# Tuning an antibody against ribosomal protein uL24

The surface this antibody covers is a patch of short strands and connecting loops, where charged side chains mingle with leucines and prolines. It belongs to large ribosomal subunit protein uL24 from Bacteria candidate phyla. All structures and outcomes here are computed, so every statement about binding is a prediction, not a measurement.

Target: MRSNKIKTKKLKFHIKKNDLVEVITGEEKERRGRVLEIISEKTMAIVEGINLVKKHQRARSQTKPSGIVTVPAPIHVSNLVLICPKCGKKAKVRMERIENKRVRICRKCGESIE

Starting antibody Fv: VH: QVQLVQSGPEVKKPGASVKVSCKASGYTFKKYYISWVRQAPGQGLEWLGWIYPRNGLTNYAQKFQGRVTMTTDTSTSTASMELRSLRSDDTAVYYCARESNLGADGSSSSFGFGFAPWGQGTLVTVSS VL: DIQMTQSPVSLSASVGDRVTITCRASQSGIWRYNWYQQKPGRAPKLLIYYAGNSQTGGPSRFSGRGSETEFSLTISSLQPEDFATYYCQQSSWQLMTFGQGTKLEIK

Residues are numbered sequentially along each chain, and CDRs are the antibody's binding loops. Each step is compared with the current lead, initially the starting design.

## Step 1: heavy-chain Glu99→Asp / light-chain Arg32→Asn

Q: What comes of shorter side chains in CDR-H3 and CDR-L1?

A: The pair is expected to reduce affinity and is dropped. Heavy-chain Glu99 forms a salt bridge with target Arg31, which the shorter Asp apparently cannot reach. Light-chain Asn32 removes a positive charge near target Arg34 but trades a salt bridge with target Glu48 for a hydrogen bond. The pose also shifts, and neither mutation can be blamed alone.

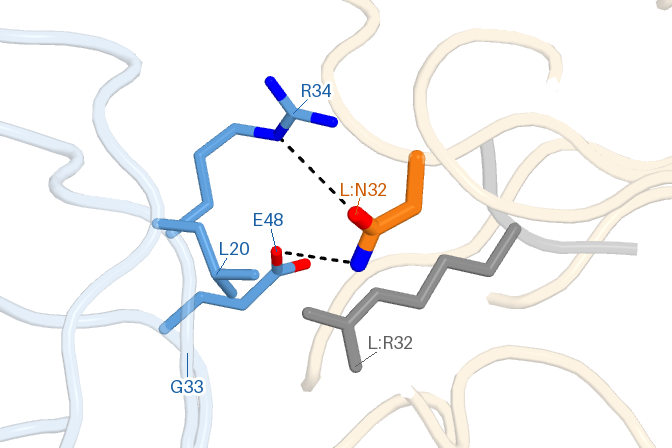
Light-chain Arg32→Asn near target Arg34 and Glu48, with the old side chain gray, the new one orange and target residues blue. In every panel, a dashed line is a polar contact in that particular model; the text counts only contacts that most of the models share.

## Step 2: heavy-chain Tyr33→Trp / Ser109→Leu

Q: How do bulkier residues fare in CDR-H1 and CDR-H3?

A: They are predicted to be tolerated, and the lead stays. Trp lies against target Arg31 and Leu52, just as Tyr does. Leu improves on Ser's glancing contact, resting on target Arg31 and making a backbone hydrogen bond with target Arg32, yet the pair brings no net gain.

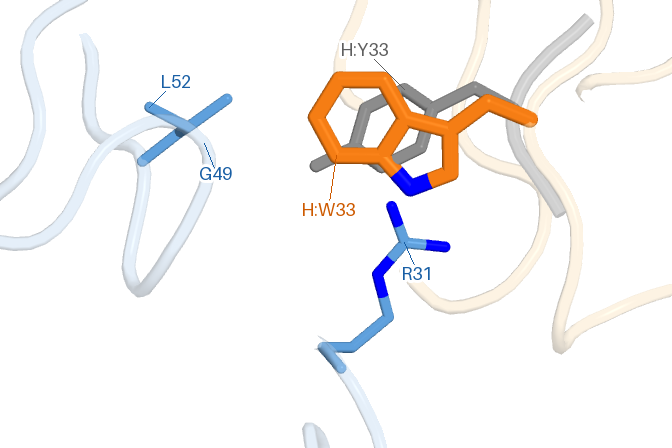
Heavy-chain Tyr33→Trp beside target Arg31, Gly49 and Leu52.

## Step 3: heavy-chain Leu57→His

Q: What does a polar ring do in CDR-H2?

A: This design ranks lower and is discarded. Leu nestles against target Leu52 and Lys54, whereas with His the model cannot place the antibody reliably. A leucine and the carbon stem of a lysine probably make better neighbors for a greasy side chain.

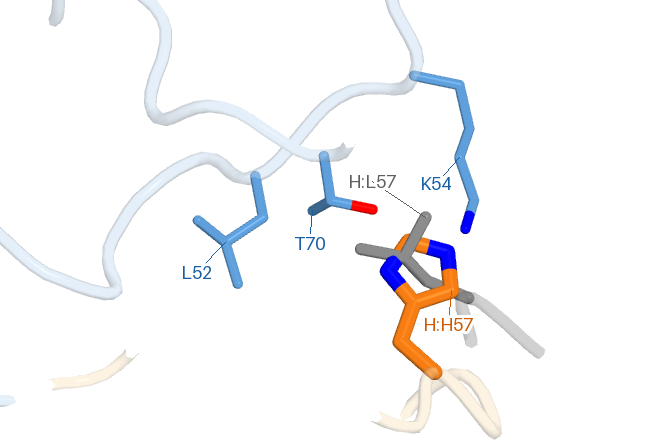
Heavy-chain Leu57→His near target Leu52, Lys54 and Thr70.

## Step 4: heavy-chain Tyr33→Leu

Q: What if this CDR-H1 position loses its ring?

A: The ranking is essentially unchanged, so Tyr stays. Leu gives up target Leu52 and only grazes target Arg31, while heavy-chain Thr58 gains a backbone hydrogen bond to target Thr70. With Trp also accommodated, the position seems permissive.

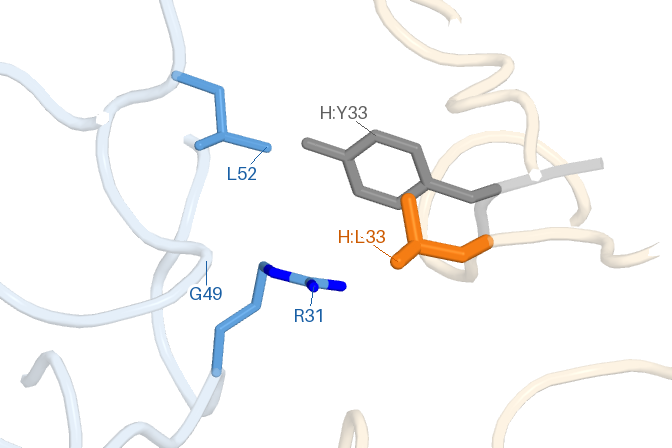
Heavy-chain Tyr33→Leu beside target Arg31, Gly49 and Leu52.

## Step 5: heavy-chain Leu57→Ala / Ser110→Leu

Q: What follows from trimming CDR-H2 while enlarging CDR-H3?

A: The result is far less likely to bind, by the model, and is rejected. No dependable pose emerges. Ala would shrink the contact with target Leu52 and Lys54, and Leu lacks the hydroxyl that Ser110 offers the backbone of target Arg32. Either loss could matter.

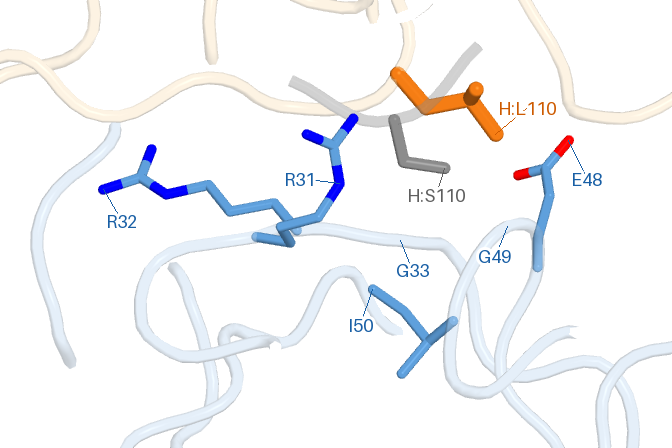
Heavy-chain Ser110→Leu near target Arg31, Arg32, Glu48 and Gly49.

## Step 6: heavy-chain Lys31→Tyr / Ser108→Tyr

Q: How do tyrosines fare in CDR-H1 and CDR-H3?

A: Together they are predicted to be severely damaging, and the lead stays. Heavy-chain Lys31 has a salt bridge to target Glu30 and a backbone hydrogen bond to target Arg31, while Ser108 skims target Glu30 and Arg32. The mutant's placement is uncertain, so crowding by the rings and the lost charge are only possible explanations.

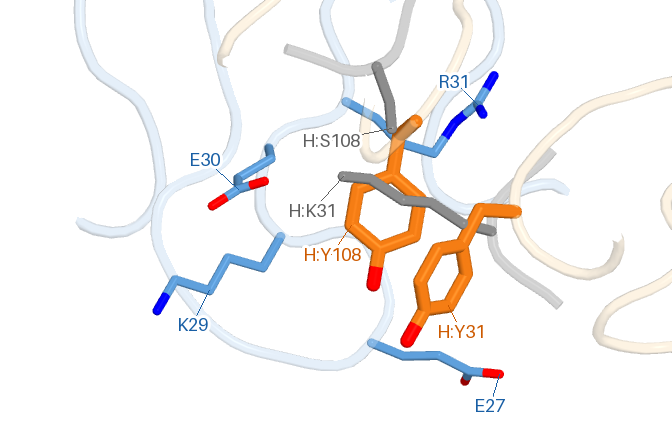
Heavy-chain Lys31→Tyr / Ser108→Tyr near target Glu27, Lys29, Glu30 and Arg31.

## Step 7: heavy-chain Lys31→Arg

Q: What about a different positive residue in CDR-H1?

A: It ranks about level, and Lys is retained. Arg reproduces both the salt bridge to target Glu30 and the backbone hydrogen bond to target Arg31. Either long, basic side chain seems to serve.

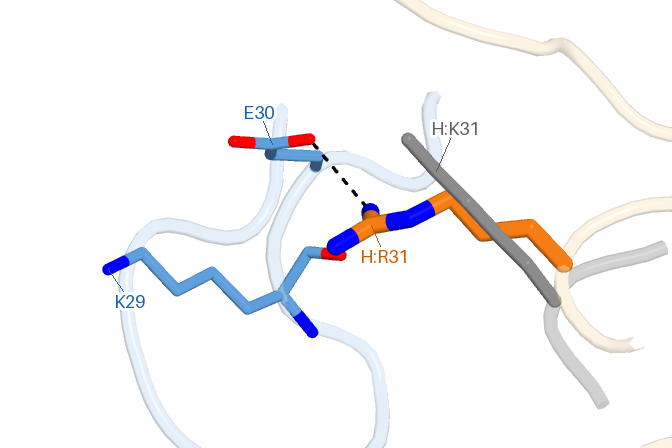
Heavy-chain Lys31→Arg beside target Lys29 and Glu30.

## Step 8: heavy-chain Ser109→Pro

Q: What does proline do within CDR-H3?

A: It is expected to enhance affinity and joins the lead. Where Ser only brushes the target, Pro rests against target Arg31 and forms a backbone hydrogen bond with target Arg32. New hydrogen bonds also link heavy-chain Tyr33, Tyr52 and Phe111 to target Gly49, Glu28 and Arg32, respectively.

Leu made the same local contacts in step 2 without a gain, albeit alongside another mutation. Proline's advantage may therefore lie in stiffening the loop in a useful shape.

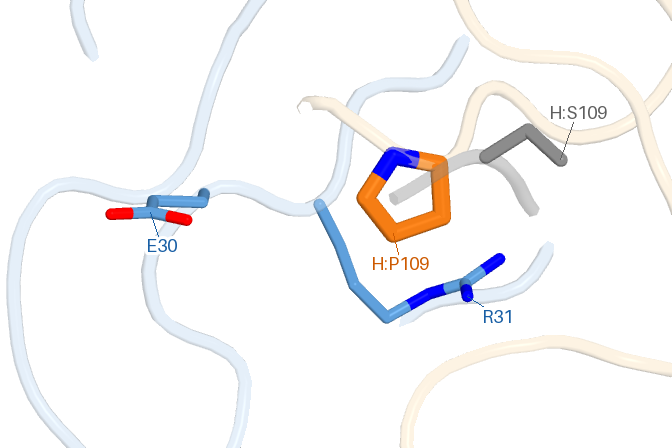
Heavy-chain Ser109→Pro beside target Glu30 and Arg31.

## Step 9: heavy-chain Tyr52→Phe

Q: What happens when this CDR-H2 ring loses its hydroxyl?

A: The change is predicted to be tolerated, leaving the lead as it is. The hydrogen bond to target Glu28 disappears, and Phe merely skirts target Arg31. Heavy-chain Trp50 and light-chain Trp93 gain contact with target Thr70. The hydroxyl looks dispensable.

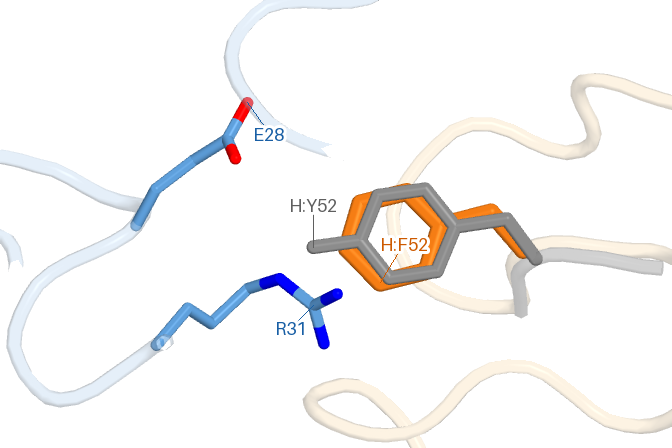
Heavy-chain Tyr52→Phe near target Glu28 and Arg31.

## Step 10: light-chain Arg32→Gln

Q: How does glutamine fare in CDR-L1?

A: It ranks higher and is carried forward. In the current lead, light-chain Arg32 no longer has a stable partner. Gln lightly touches target Arg34 and Glu48, and light-chain Trp93 regains target Thr70.

Removing an unpaired positive charge near target Arg34 plausibly helps. Asn also removed the charge in step 1, but there it cost a salt bridge and came with a second mutation.

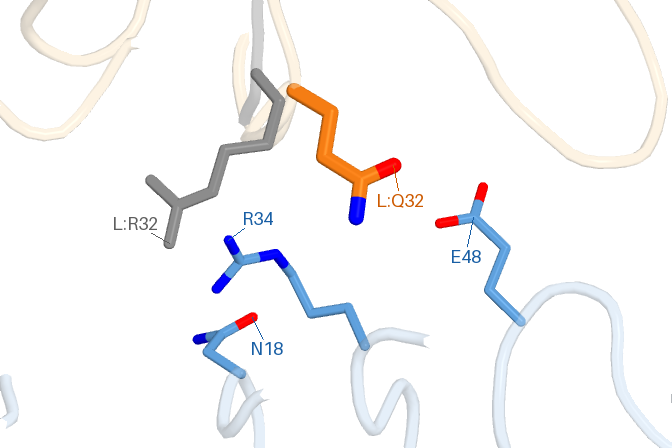
Light-chain Arg32→Gln near target Asn18, Arg34 and Glu48.

## Step 11: heavy-chain Phe111→Tyr

Q: What does an added hydroxyl do in CDR-H3?

A: Predicted affinity hardly moves, and Phe stays. Both rings lie against target Glu48 and Gly49, with the same backbone hydrogen bond to target Arg32. The hydroxyl finds no partner, and light-chain Trp93 loses touch with target Thr70 and Val71.

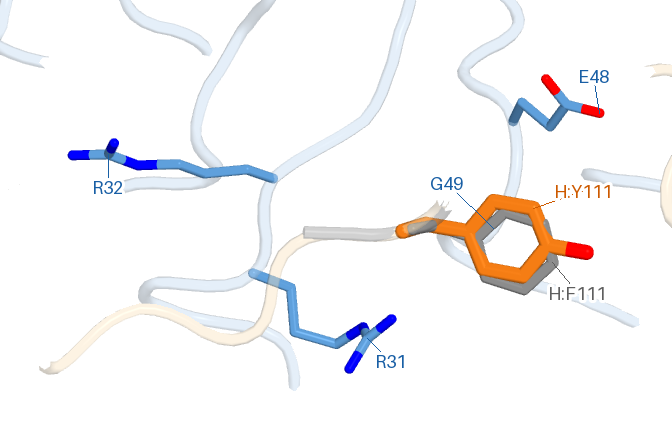
Heavy-chain Phe111→Tyr beside target Arg31, Arg32, Glu48 and Gly49.

## Step 12: heavy-chain Tyr52→Asp / light-chain Ser54→Ala

Q: What comes of an acid in CDR-H2 and an alanine in CDR-L2?

A: The pair is expected to reduce affinity sharply and is dropped. Tyr52, by now only grazing target Glu28 and Arg31, gives way to an Asp that forms a salt bridge with that arginine. However, heavy-chain Glu99 loses its own bridge to it, and heavy-chain Arg54 ends up near its positive charge. Ala gives up Ser's faint contact with target Pro85.

The new bridge may simply displace a better one, though the two mutations are not tested separately.

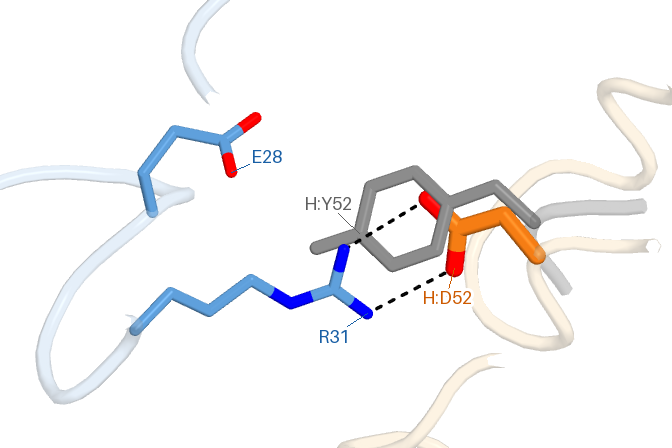
Heavy-chain Tyr52→Asp near target Glu28 and Arg31.

## Step 13: heavy-chain Thr58→Tyr / Gly103→Glu

Q: How do a ring in CDR-H2 and an acid in CDR-H3 fare?

A: This variant is less likely to bind, by the model, and is set aside. The backbone hydrogen bond from heavy-chain position 58 moves from target Lys54 to Thr70. Gly103 sits lightly against target Arg32 and Gly88, while Glu finds no lasting partner. Losing glycine's flexibility might hurt, but the contacts do not settle the cause.

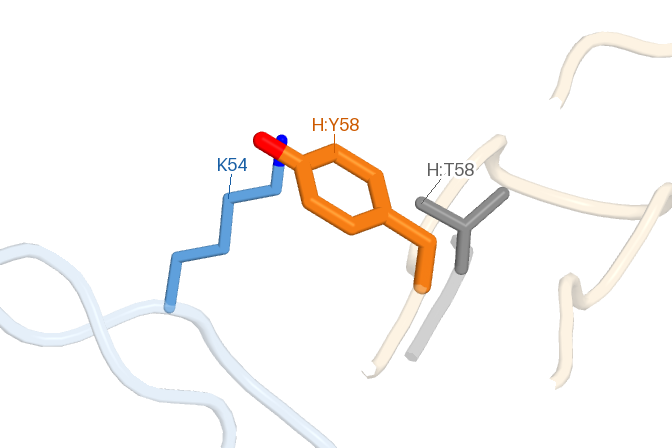
Heavy-chain Thr58→Tyr near target Lys54.

## Step 14: heavy-chain Arg54→Val

Q: What if a short, nonpolar residue replaces this CDR-H2 arginine?

A: The swap is predicted to be damaging, so Arg remains. Arg donates a hydrogen bond to the backbone of target Glu27, while Val makes no persistent contact. Reaching this acidic loop probably takes a long, polar side chain.

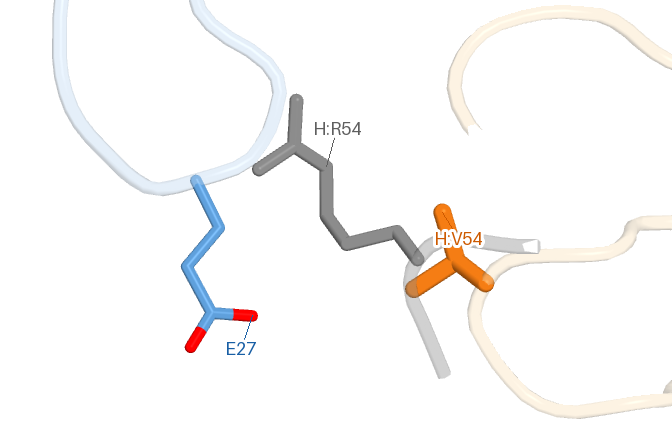
Heavy-chain Arg54→Val near target Glu27.

## Step 15: light-chain Asn53→Lys / Gln94→Met

Q: What do lysine in CDR-L2 and methionine in CDR-L3 bring?

A: The pair is predicted to be advantageous and becomes the lead. Neither Asn nor Lys holds a contact at light-chain position 53. Gln94 has no steady partner either, but Met settles against target Glu48, Gly49, Leu52 and Pro72, adding a backbone hydrogen bond to Glu48. Heavy-chain Thr58 and Asn59 gain hydrogen bonds to target Thr70, while heavy-chain Lys31 loses its salt bridge and light-chain Trp93 sheds some packing.

Flexible, nonpolar Met filling this patch is the likelier explanation, although no variant isolates it.

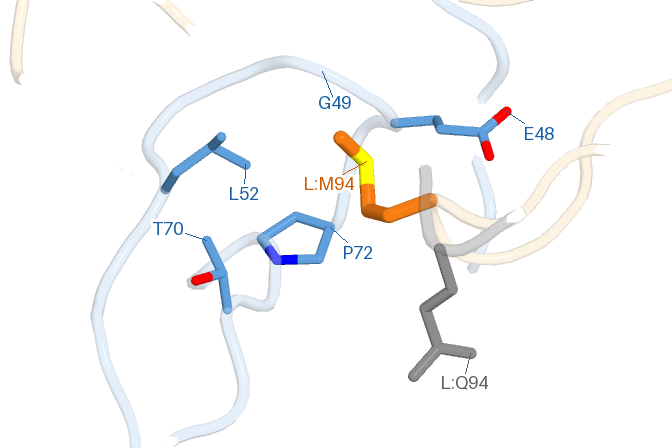
Light-chain Gln94→Met among target Glu48, Gly49, Leu52, Thr70 and Pro72.

## The resulting design

The best design combines heavy-chain Ser109→Pro with light-chain Arg32→Gln / Asn53→Lys / Gln94→Met. It ranks far higher than the start, and its interface is modeled with confidence.

Final Fv: VH: QVQLVQSGPEVKKPGASVKVSCKASGYTFKKYYISWVRQAPGQGLEWLGWIYPRNGLTNYAQKFQGRVTMTTDTSTSTASMELRSLRSDDTAVYYCARESNLGADGSSPSFGFGFAPWGQGTLVTVSS VL: DIQMTQSPVSLSASVGDRVTITCRASQSGIWQYNWYQQKPGRAPKLLIYYAGKSQTGGPSRFSGRGSETEFSLTISSLQPEDFATYYCQQSSWMLMTFGQGTKLEIK

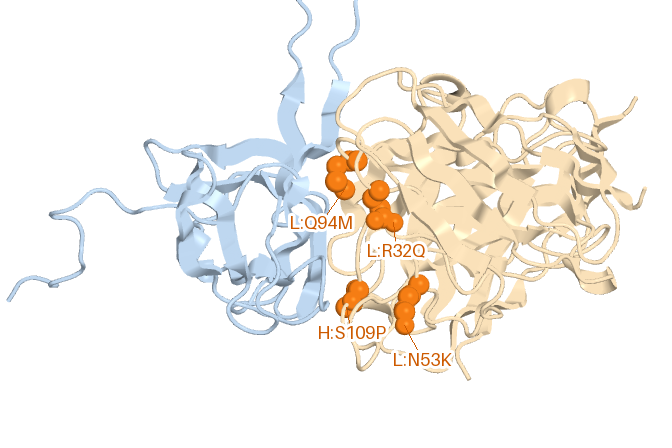
The whole final complex, with the target pale blue, the antibody pale orange and side chains that differ from the start as orange spheres.

## What this target wants

The predictions favor nonpolar cover around target Gly49, Leu52, Thr70 and Pro72, supplied by heavy-chain Trp50, Leu57 and Phe111 and light-chain Met94. Heavy-chain Leu102 and Phe113 and light-chain Tyr50 likewise cover target Leu20.

Around target Arg31 and Arg32, they favor a long acid at heavy-chain 99 and proline at heavy-chain 109. Heavy-chain Arg54 suits the backbone of target Glu27, and neutral Gln at light-chain 32 suits the space near target Arg34. There is latitude at heavy-chain 33, and for conservative swaps at heavy-chain 31, 52 and 111.

The model argues against shrinking heavy-chain Leu57 or making it polar, and against shortening heavy-chain Arg54. On evidence from paired mutations only, it also discourages bulk at heavy-chain 108 and 110, and a second acid competing for target Arg31.